Interviewer: The target is a putative PIN family toxin component of a toxin-antitoxin system from Xanthomonadales: MTAHPPATGSARGAGPAPRIVLDSNVCLDLFVFADPRCAQVLRALQGGDIEAVTVAECRDEWVRVLGYPRLALPPPARAAALADFDALVRLLPSSAPTADAPKLPRCKDQDDQKFLQLALDSGARWLLSRDAELLTLAGRTCRAGLFEILSPDHWRL

The starting design is a 70-residue minibinder: DSLFAKGVFIVKDALDELAELRRELIAEGSPEAKEAVKEIRKTERALSKLRDVFATLLREDIKWEKANDQ

Predicted complex (target, then binder):
């Protein structure tokens, strides 16, 4: 797959690309399974229309997931998936907590709270997930004006 | 090694091959090719549903791995 060339004038003139956070299952869809329902997300990332971001804690989960025995990825495929992630997902430094930070809803799955925190801290417009526990919070984050939570199947730029 | 991951990869490979063939048949454009494209699209839809079953089961395996990853 060749990189999508940037559109002349439009990407450069639009200011910084809006940010997106991807949970580990969406990363599997993008970088391991090449799920066609995620093709719009992948094209937007490759074209520079959106900026995917991560922090060390979230990237560490991705590395662990790639090694899970039930996924059965051979080491070269693991390395390729990690390289594809690192080429398209920007690693941000950790943010210091602030006293005035907006309240995040709590996810029942505590392992997923870090993705909500990343979306808040990075100013992301979207958090993509297939996890019902995260998706059930979509109304609350939307009403609070924080970010959208949705499935990659429903994502549109 | 998980049978559900194997299922996802088998179906993904089949979908990739069918999509490539579909594009070639569209380019050929004969009435026979158009009829084959119609059948390939039906098969692609069925395989996509099967892939979703395996992918859902695999996500549960990944969730289990995460829960046991101390």
């Amino acid at each position: 797959m060749t990189a999508h060339p940037p559109a002349t004038g439009s990407a450069r003139g639009a200011g910084p690309a809006p940010r997106i956070v991807l949970d580990s299952n969406v990363c599997l869809d993008l970088f391991v399974f090449a799920d066609p329902r995620c093709a719009q997300v992948l094209r937007a990332l490759q074209g520079g229309d959106i900026e995917a971001v991560t922090v060390a804690e979230c990237r560490d989960e991705w590395v662990r997931v790639l090694g899970y025995p039930r996924l059965a990825l051979p080491p070269p495929a693991r390395a390729a998936a990690l390289a594809d992630f690192d080429a398209l997902v920007r690693l941000l430094p950790s943010s210091a907590p602030t006293a005035d930070a907006p309240k995040l809803p709590r996810c029942k799955d505590q392992d997923d709270q870090k993705f909500l925190q990343l979306a808040l801290d990075s100013g992301a417009r979207w958090l993509l997930s297939r996890d019902a526990e995260l998706l059930t919070l979509a109304g609350r984050t939307c009403r609070a004006g924080l970010f959208e939570i949705l499935s990659p199947d429903h994502w549109r730029l | 090694d998980s049978l559900f991951a194997k299922g996802v990869f088998i179906v993904k490979d089949a979908l990739d091959e069918l999509a490539e063939l579909r594009r070639e048949l569209i380019a050929e454009g004969s009435p026979e090719a158009k009829e084959a494209v119609k059948e390939i699209r039906k098969t692609e839809r069925a395989l996509s549903k099967l892939r979703d079953v395996f992918a859902t089961l695999l996500r549960e395996d990944i969730k289990w791995e995460k829960a046991n990853d101390q």

Where do they meet?

Designer: The binder's two helices cover a largely helical site. The target offers a hydrophobic patch, including Leu28, Val32, Phe33, Tyr68 and Leu71, bordered by charged residues such as Asp29, Asp35, Arg37, Glu61, Arg70 and Arg130. Every structure and binding outcome here is computed, not measured.

Interviewer: The first candidate changes binder serine 2 to glycine and lysine 12 to arginine. Ser2, in the opening loop, touches target Arg70; Lys12, in the first helix, touches target Phe33. What happens?

Designer: It is a far better predicted binder and becomes the parent sequence, the base for further mutations. Gly2 makes little contact, while Arg12 hydrogen-bonds to the backbone of target Val32. That bond may anchor the helix, though either mutation could be responsible.

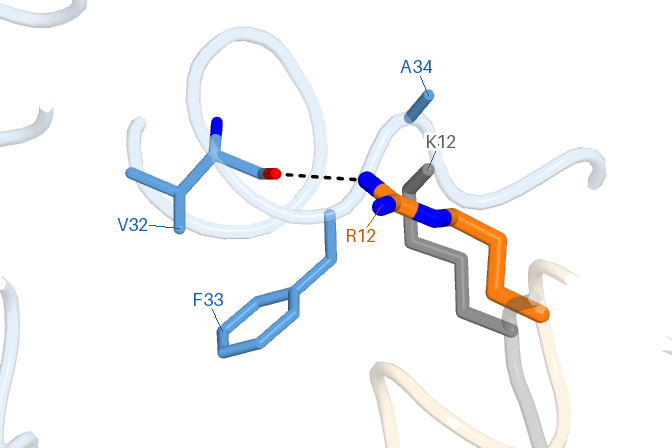
Lysine 12 to arginine near target Val32 and Phe33, with the old side chain gray, the new one orange and target residues blue. Each close-up shows one of several predicted models, with close polar atoms joined by dashes; the text follows the consensus of the predictions, so the two can differ.

Interviewer: In the second helix, what about lysine 63 to methionine with glutamate 65 to isoleucine? Lys63 grazes target Asp131; Glu65 lies against target Tyr68 and Arg70, hydrogen-bonding to the latter's backbone.

Designer: That gives a far poorer predicted binder. Met63 reaches target Asn25 and Val65, and Ile65 keeps the packing but loses the hydrogen bond. Binder Asp52 also loses its salt bridge to target Arg37. The polar losses may outweigh the gains.

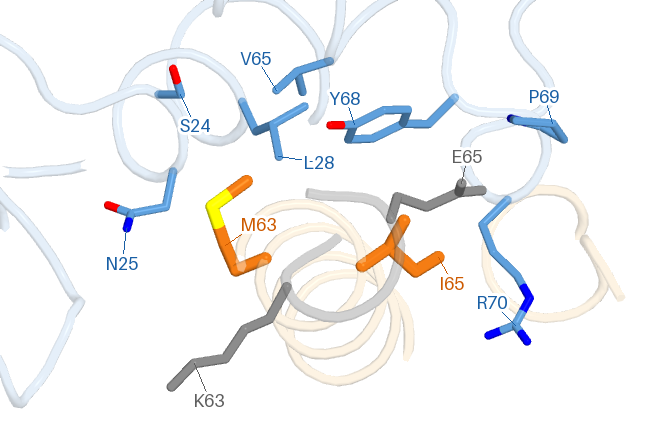
Lysine 63 to methionine and glutamate 65 to isoleucine, with target Asn25, Val65, Tyr68 and Arg70.

Interviewer: And valine 8 to arginine with leucine 58 to methionine? From different helices, both touch target Phe33, and Leu58 also meets target Leu71.

Designer: This is a better predicted binder, and both mutations enter the parent sequence. Both new residues still touch Phe33, and Arg8 adds salt bridges to target Asp29 and Asp35, despite lying near target Arg37. Arginine's long stem and charged tip plausibly suit this boundary, though Met58 may contribute.

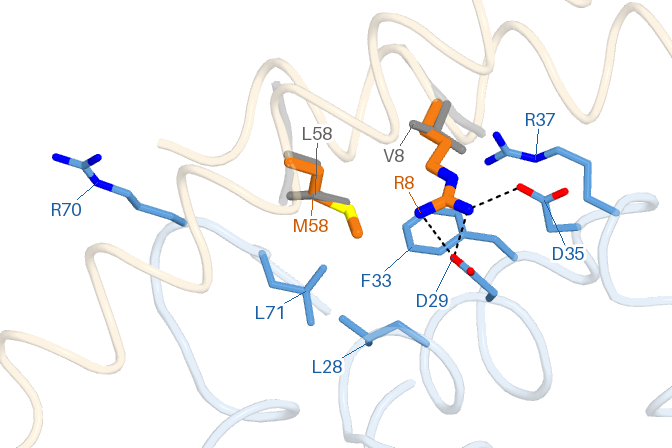
Valine 8 to arginine and leucine 58 to methionine, with target Asp29, Phe33 and Asp35.

Interviewer: Binder Gly2 only skims target Pro69, Arg70 and Ala72. What does glycine 2 to glutamine do?

Designer: Predicted binding is about the same, so the parent sequence stays. Gln2 rests against target Arg70 and Ala72, but that extra loop contact apparently adds little.

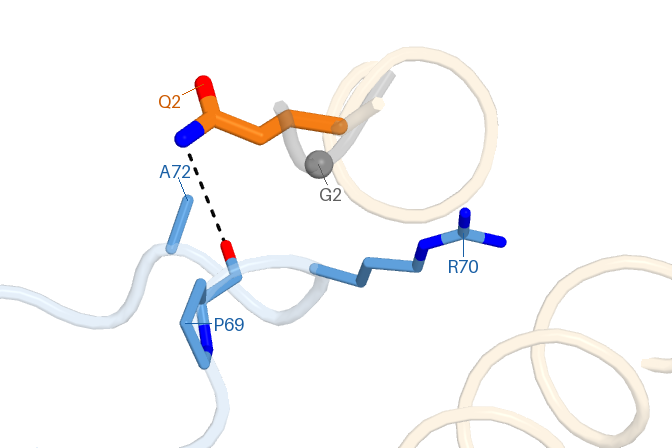
Glycine 2 to glutamine beside target Pro69, Arg70 and Ala72.

Interviewer: Take arginine 8 to phenylalanine with aspartate 69 to methionine. Arg8 bridges the two target aspartates; Asp69, late in the second helix, pairs with target Arg64 and hydrogen-bonds to target Tyr68.

Designer: The candidate is a far poorer predicted binder, and it shifts on the target. Phe8 touches target Phe33 without the salt bridges, and Met69 finds no stable partner. Removing charged anchors from both helices may let the binder slide.

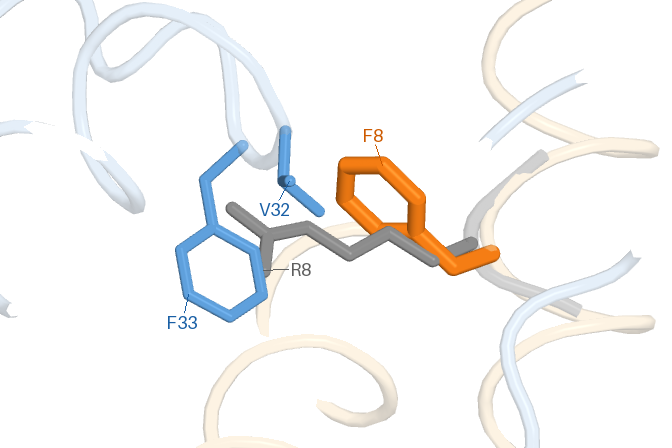
Arginine 8 to phenylalanine near target Val32 and Phe33, with the old binder laid onto the new pose.

Interviewer: What of arginine 51 to isoleucine with tryptophan 64 to aspartate, both in the second helix? Arg51 now touches target Pro36 near Arg37, and Trp64 leans on target Arg70.

Designer: A far poorer predicted binder results. Its placement is too uncertain for contacts to explain why, or to separate the mutations.

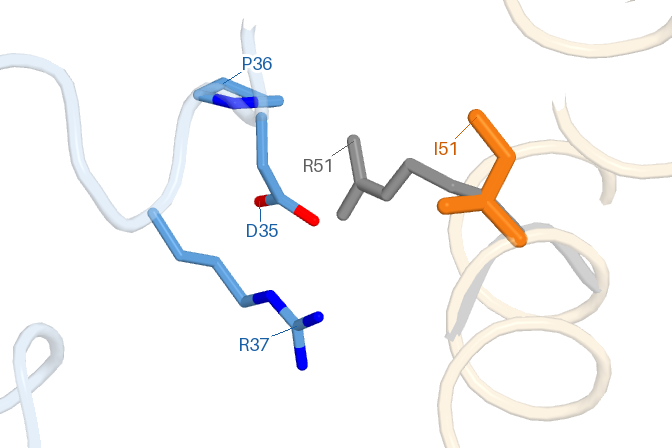
Arginine 51 to isoleucine near target Asp35, Pro36 and Arg37, with the variant laid onto the earlier design's pose.

Interviewer: How about arginine 8 to lysine with glutamate 65 to tyrosine? The old residues hold the target's aspartate pair and Arg70 backbone, respectively.

Designer: This is a far poorer predicted binder, with no reliable placement to read contacts from. Keeping a positive charge at position 8 is not enough in this pairing, but either mutation could be at fault.

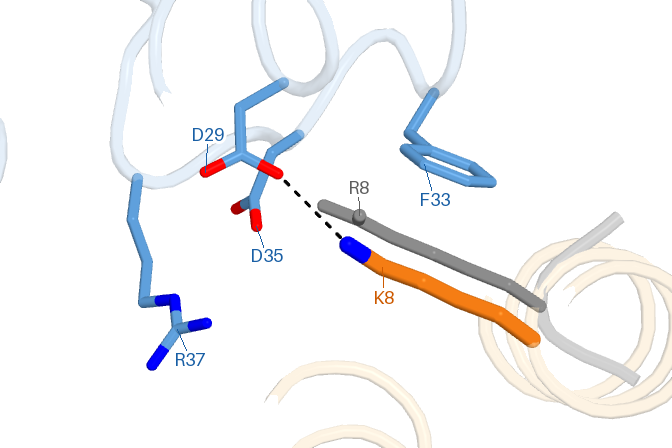
Arginine 8 to lysine with target Asp29, Phe33, Asp35 and Arg37.

Interviewer: And aspartate 69 to serine alone, where the binder meets target Arg64 and Tyr68?

Designer: It is a comparable predicted binder, and the parent sequence keeps Asp69. Ser69 merely brushes Tyr68, so the salt bridge and hydrogen bond here appear dispensable.

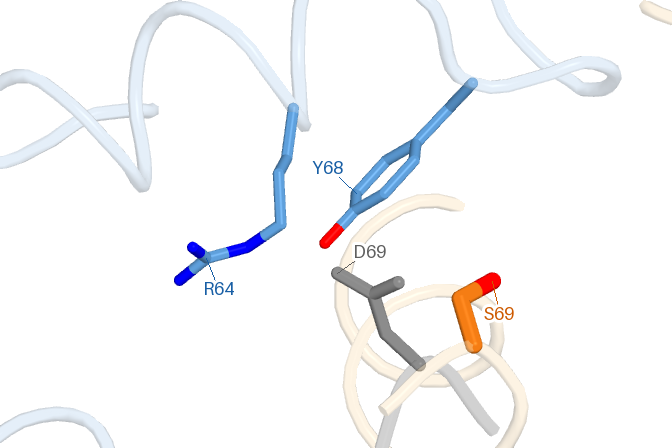
Aspartate 69 to serine beside target Arg64 and Tyr68.

Interviewer: Binder Arg59, in the second helix, touches target Asn25 and Arg130, close to the positive charges of both Arg130 and Arg37. What about arginine 59 to tyrosine?

Designer: That makes a better predicted binder, which becomes the parent sequence. Tyr59 lies against target Asn25, Asp29 and Arg130, and hydrogen-bonds to Asp29, Arg37 and Arg130. It probably relieves repulsion, while its hydroxyl, able to donate and accept hydrogen bonds, suits the mixed charges.

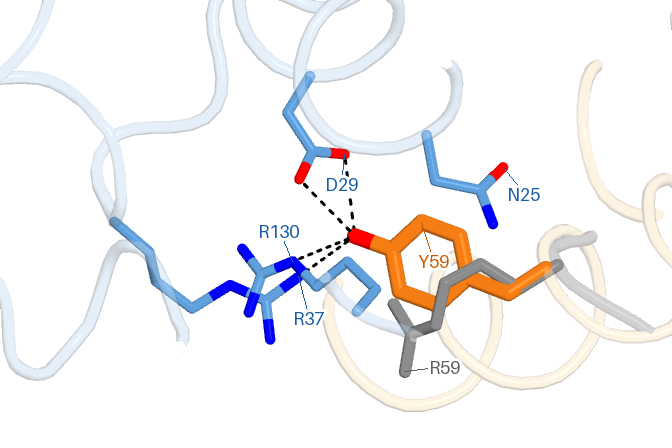
Arginine 59 to tyrosine among target Asn25, Asp29, Arg37 and Arg130.

Interviewer: Consider arginine 8 to tryptophan with lysine 66 to tryptophan. Arg8 pairs with target Asp29 and Asp35; Lys66, in the second helix, pairs with target Glu61 and Asp112 and touches Tyr68.

Designer: The result is a far poorer predicted binder whose position cannot be trusted. The new contacts are unknown, but bulky neutral rings seem ill suited to replace positive charges at two acidic patches.

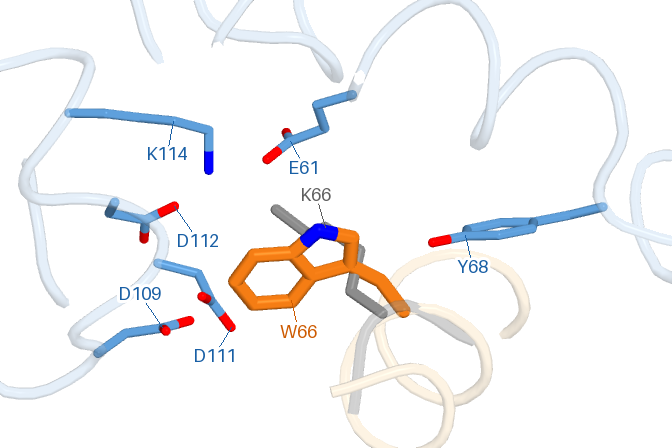
Lysine 66 to tryptophan with target Glu61, Tyr68 and Asp112.

Interviewer: What follows from glycine 2 to alanine with arginine 12 to phenylalanine? Gly2 has little contact, and Arg12 bonds to the backbone of target Val32.

Designer: It is a poorer predicted binder. Ala2 meets target Arg70 and Ala72, while Phe12 touches target Ala34 and loses the hydrogen bond. Since position 2 tolerates glutamine, that lost bond is the likelier cause.

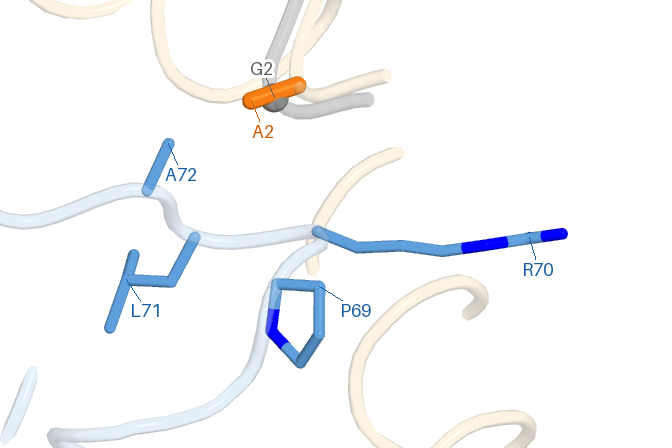
Glycine 2 to alanine near target Arg70 and Ala72.

Interviewer: Suppose glycine 2 to glutamine comes with aspartate 69 to valine. Gly2 skims the target around Arg70, and Asp69 engages target Arg64 and Tyr68.

Designer: Together they give a poorer predicted binder. Gln2 again touches target Arg70 and Ala72, and Val69 hardly reaches Tyr68. Serine gives up the same bonds harmlessly, so valine's poor fit to helices, or the combination itself, may be the problem.

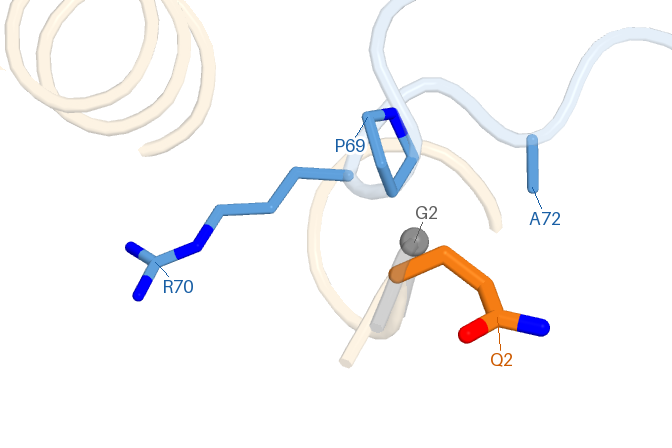
Glycine 2 to glutamine with target Pro69, Arg70 and Ala72.

Interviewer: And aspartate 52 to proline with lysine 66 to histidine? In the second helix, Asp52 pairs with target Arg37 near Asp35, and Lys66 with target Glu61 and Asp112.

Designer: This candidate is a poorer predicted binder. Pro52 scarcely meets Arg37, and His66 trades salt bridges for hydrogen bonds to target Glu61, Tyr68 and Asp111. Lost charge pairing could explain it, as could proline straining the helix.

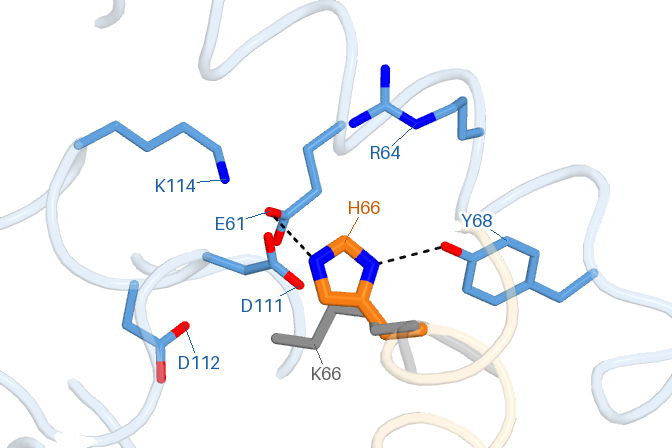
Lysine 66 to histidine with target Glu61, Tyr68, Asp111 and Asp112.

Interviewer: Binder Ile62, in the second helix, sits against target Leu28, Val65 and Tyr68. How does isoleucine 62 to valine fare?

Designer: Predicted binding is essentially unchanged, and Ile62 stays. Val62 touches target Val65 and Leu71, suggesting this hydrophobic patch can accommodate a smaller side chain.

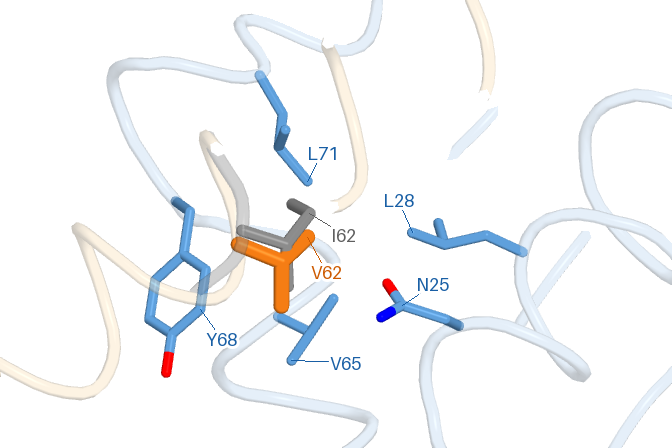
Isoleucine 62 to valine among target Leu28, Val65, Tyr68 and Leu71.

Interviewer: What about alanine 55 to tryptophan with glutamate 65 to leucine, along the same helix? Ala55 grazes target Arg37; Glu65 touches target Tyr68 and bonds to Arg70's backbone.

Designer: That is a far poorer predicted binder. Trp55 contacts target Asn25, Phe33 and Arg130 and hydrogen-bonds to Asp29, but binder Arg8 loses its bridge to that aspartate. Leu65 keeps only Tyr68. The new ring may compete with useful interactions, compounding the loss at position 65.

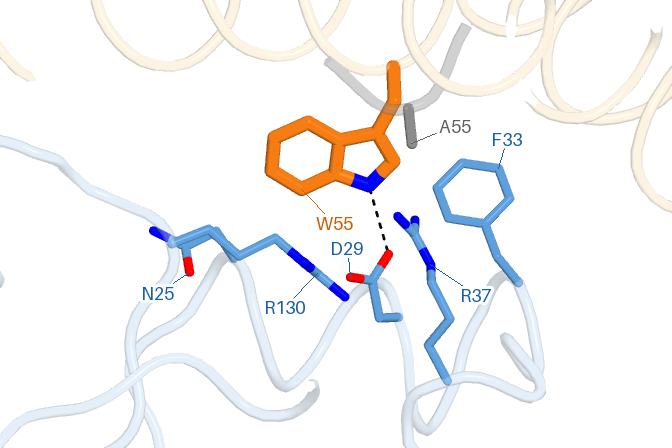
Alanine 55 to tryptophan with target Asn25, Asp29, Phe33 and Arg130.

Interviewer: And arginine 8 to leucine by itself, where the binder meets target Asp29, Phe33 and Asp35?

Designer: Leucine makes a poorer predicted binder. It keeps the Phe33 contact but forms no salt bridges, and binder Tyr59 loses its bond to target Arg37. Hydrophobic contact alone appears unable to replace arginine here.

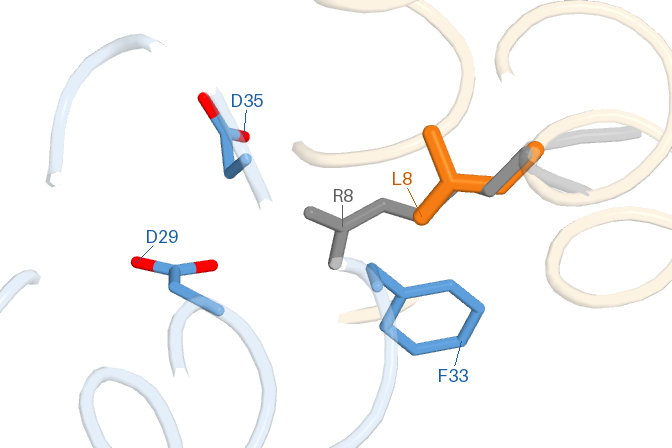
Arginine 8 to leucine beside target Asp29, Phe33 and Asp35.

Interviewer: Take alanine 5 to methionine with lysine 66 to histidine. Ala5, in the first helix, touches target Leu71, and Lys66 bridges target Glu61 and Asp112.

Designer: The pair yields a far poorer predicted binder. Met5 reaches target Phe33, Leu71 and Leu73, while His66 touches target Glu61 and hydrogen-bonds to Tyr68, without salt bridges. Their loss may matter, and methionine may crowd the interface, but neither effect is isolated.

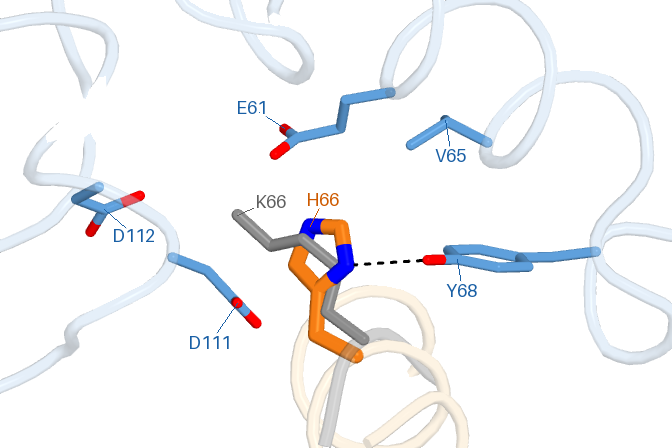
Lysine 66 to histidine near target Glu61, Tyr68 and Asp112.

Interviewer: What does glutamate 65 to isoleucine do alone, given Glu65's contact with target Tyr68 and its bond to Arg70's backbone?

Designer: It is a poorer predicted binder. Ile65 still touches both target residues but cannot make that hydrogen bond, and binder Met58 and Ile62 lose contact with target Leu28. The bond probably helps seat the helix.

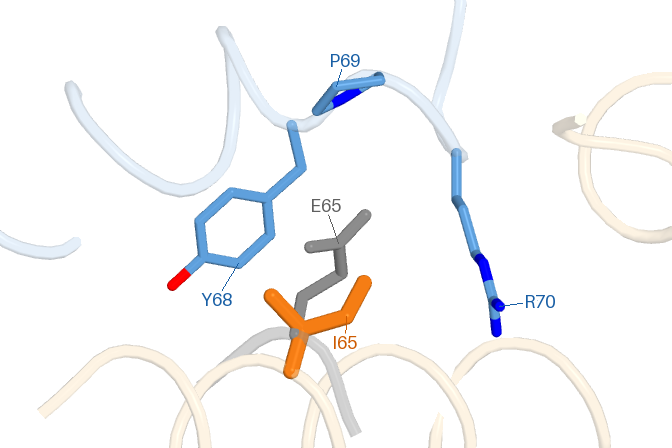
Glutamate 65 to isoleucine beside target Tyr68, Pro69 and Arg70.

Interviewer: Which design comes out best overall?

Designer: The parent sequence carrying serine 2 to glycine, valine 8 to arginine, lysine 12 to arginine, leucine 58 to methionine and arginine 59 to tyrosine. It is a far better predicted binder than the start, with a confidently modelled interface: DGLFAKGRFIVRDALDELAELRRELIAEGSPEAKEAVKEIRKTERALSKLRDVFATLMYEDIKWEKANDQ

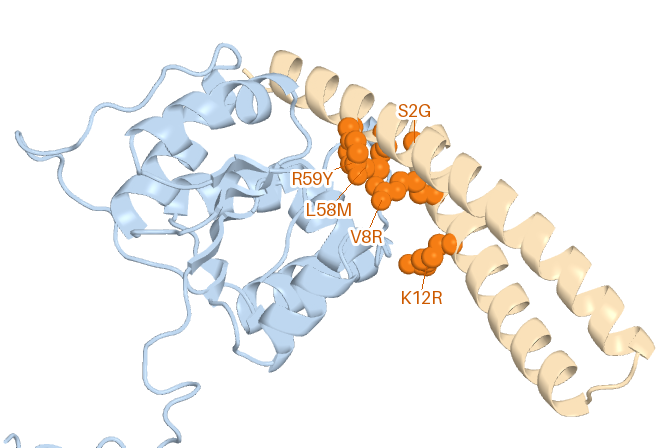
The whole final complex, with the target pale blue, the binder pale orange and side chains that differ from the start as orange spheres.

Interviewer: So what does this target want from a binder?

Designer: The predictions favor a hydrophobic center with matched polar partners around it. Binder Phe9, Met58 and Ile62 cover the target's patch around Leu28 and Phe33, with valine tolerated at 62. Single mutations support arginine at 8 for the target's Asp29 and Asp35, tyrosine at 59 for the mixed charges around its Arg130, and glutamate at 65 for its Arg70 backbone. Paired mutations suggest, less firmly, keeping binder Arg12 as a hydrogen-bond donor and Lys66 as a partner for target Glu61 and Asp112. Binder positions 2 and 69 allow some variation.

The predictions disfavor a positive charge at 59 and, above all, trading the polar anchors at 8 and 65 for hydrophobic side chains. Added bulk at 5 or 55, proline at 52, and replacing Arg51 and Trp64 also warrant caution, though that evidence comes only from pairs.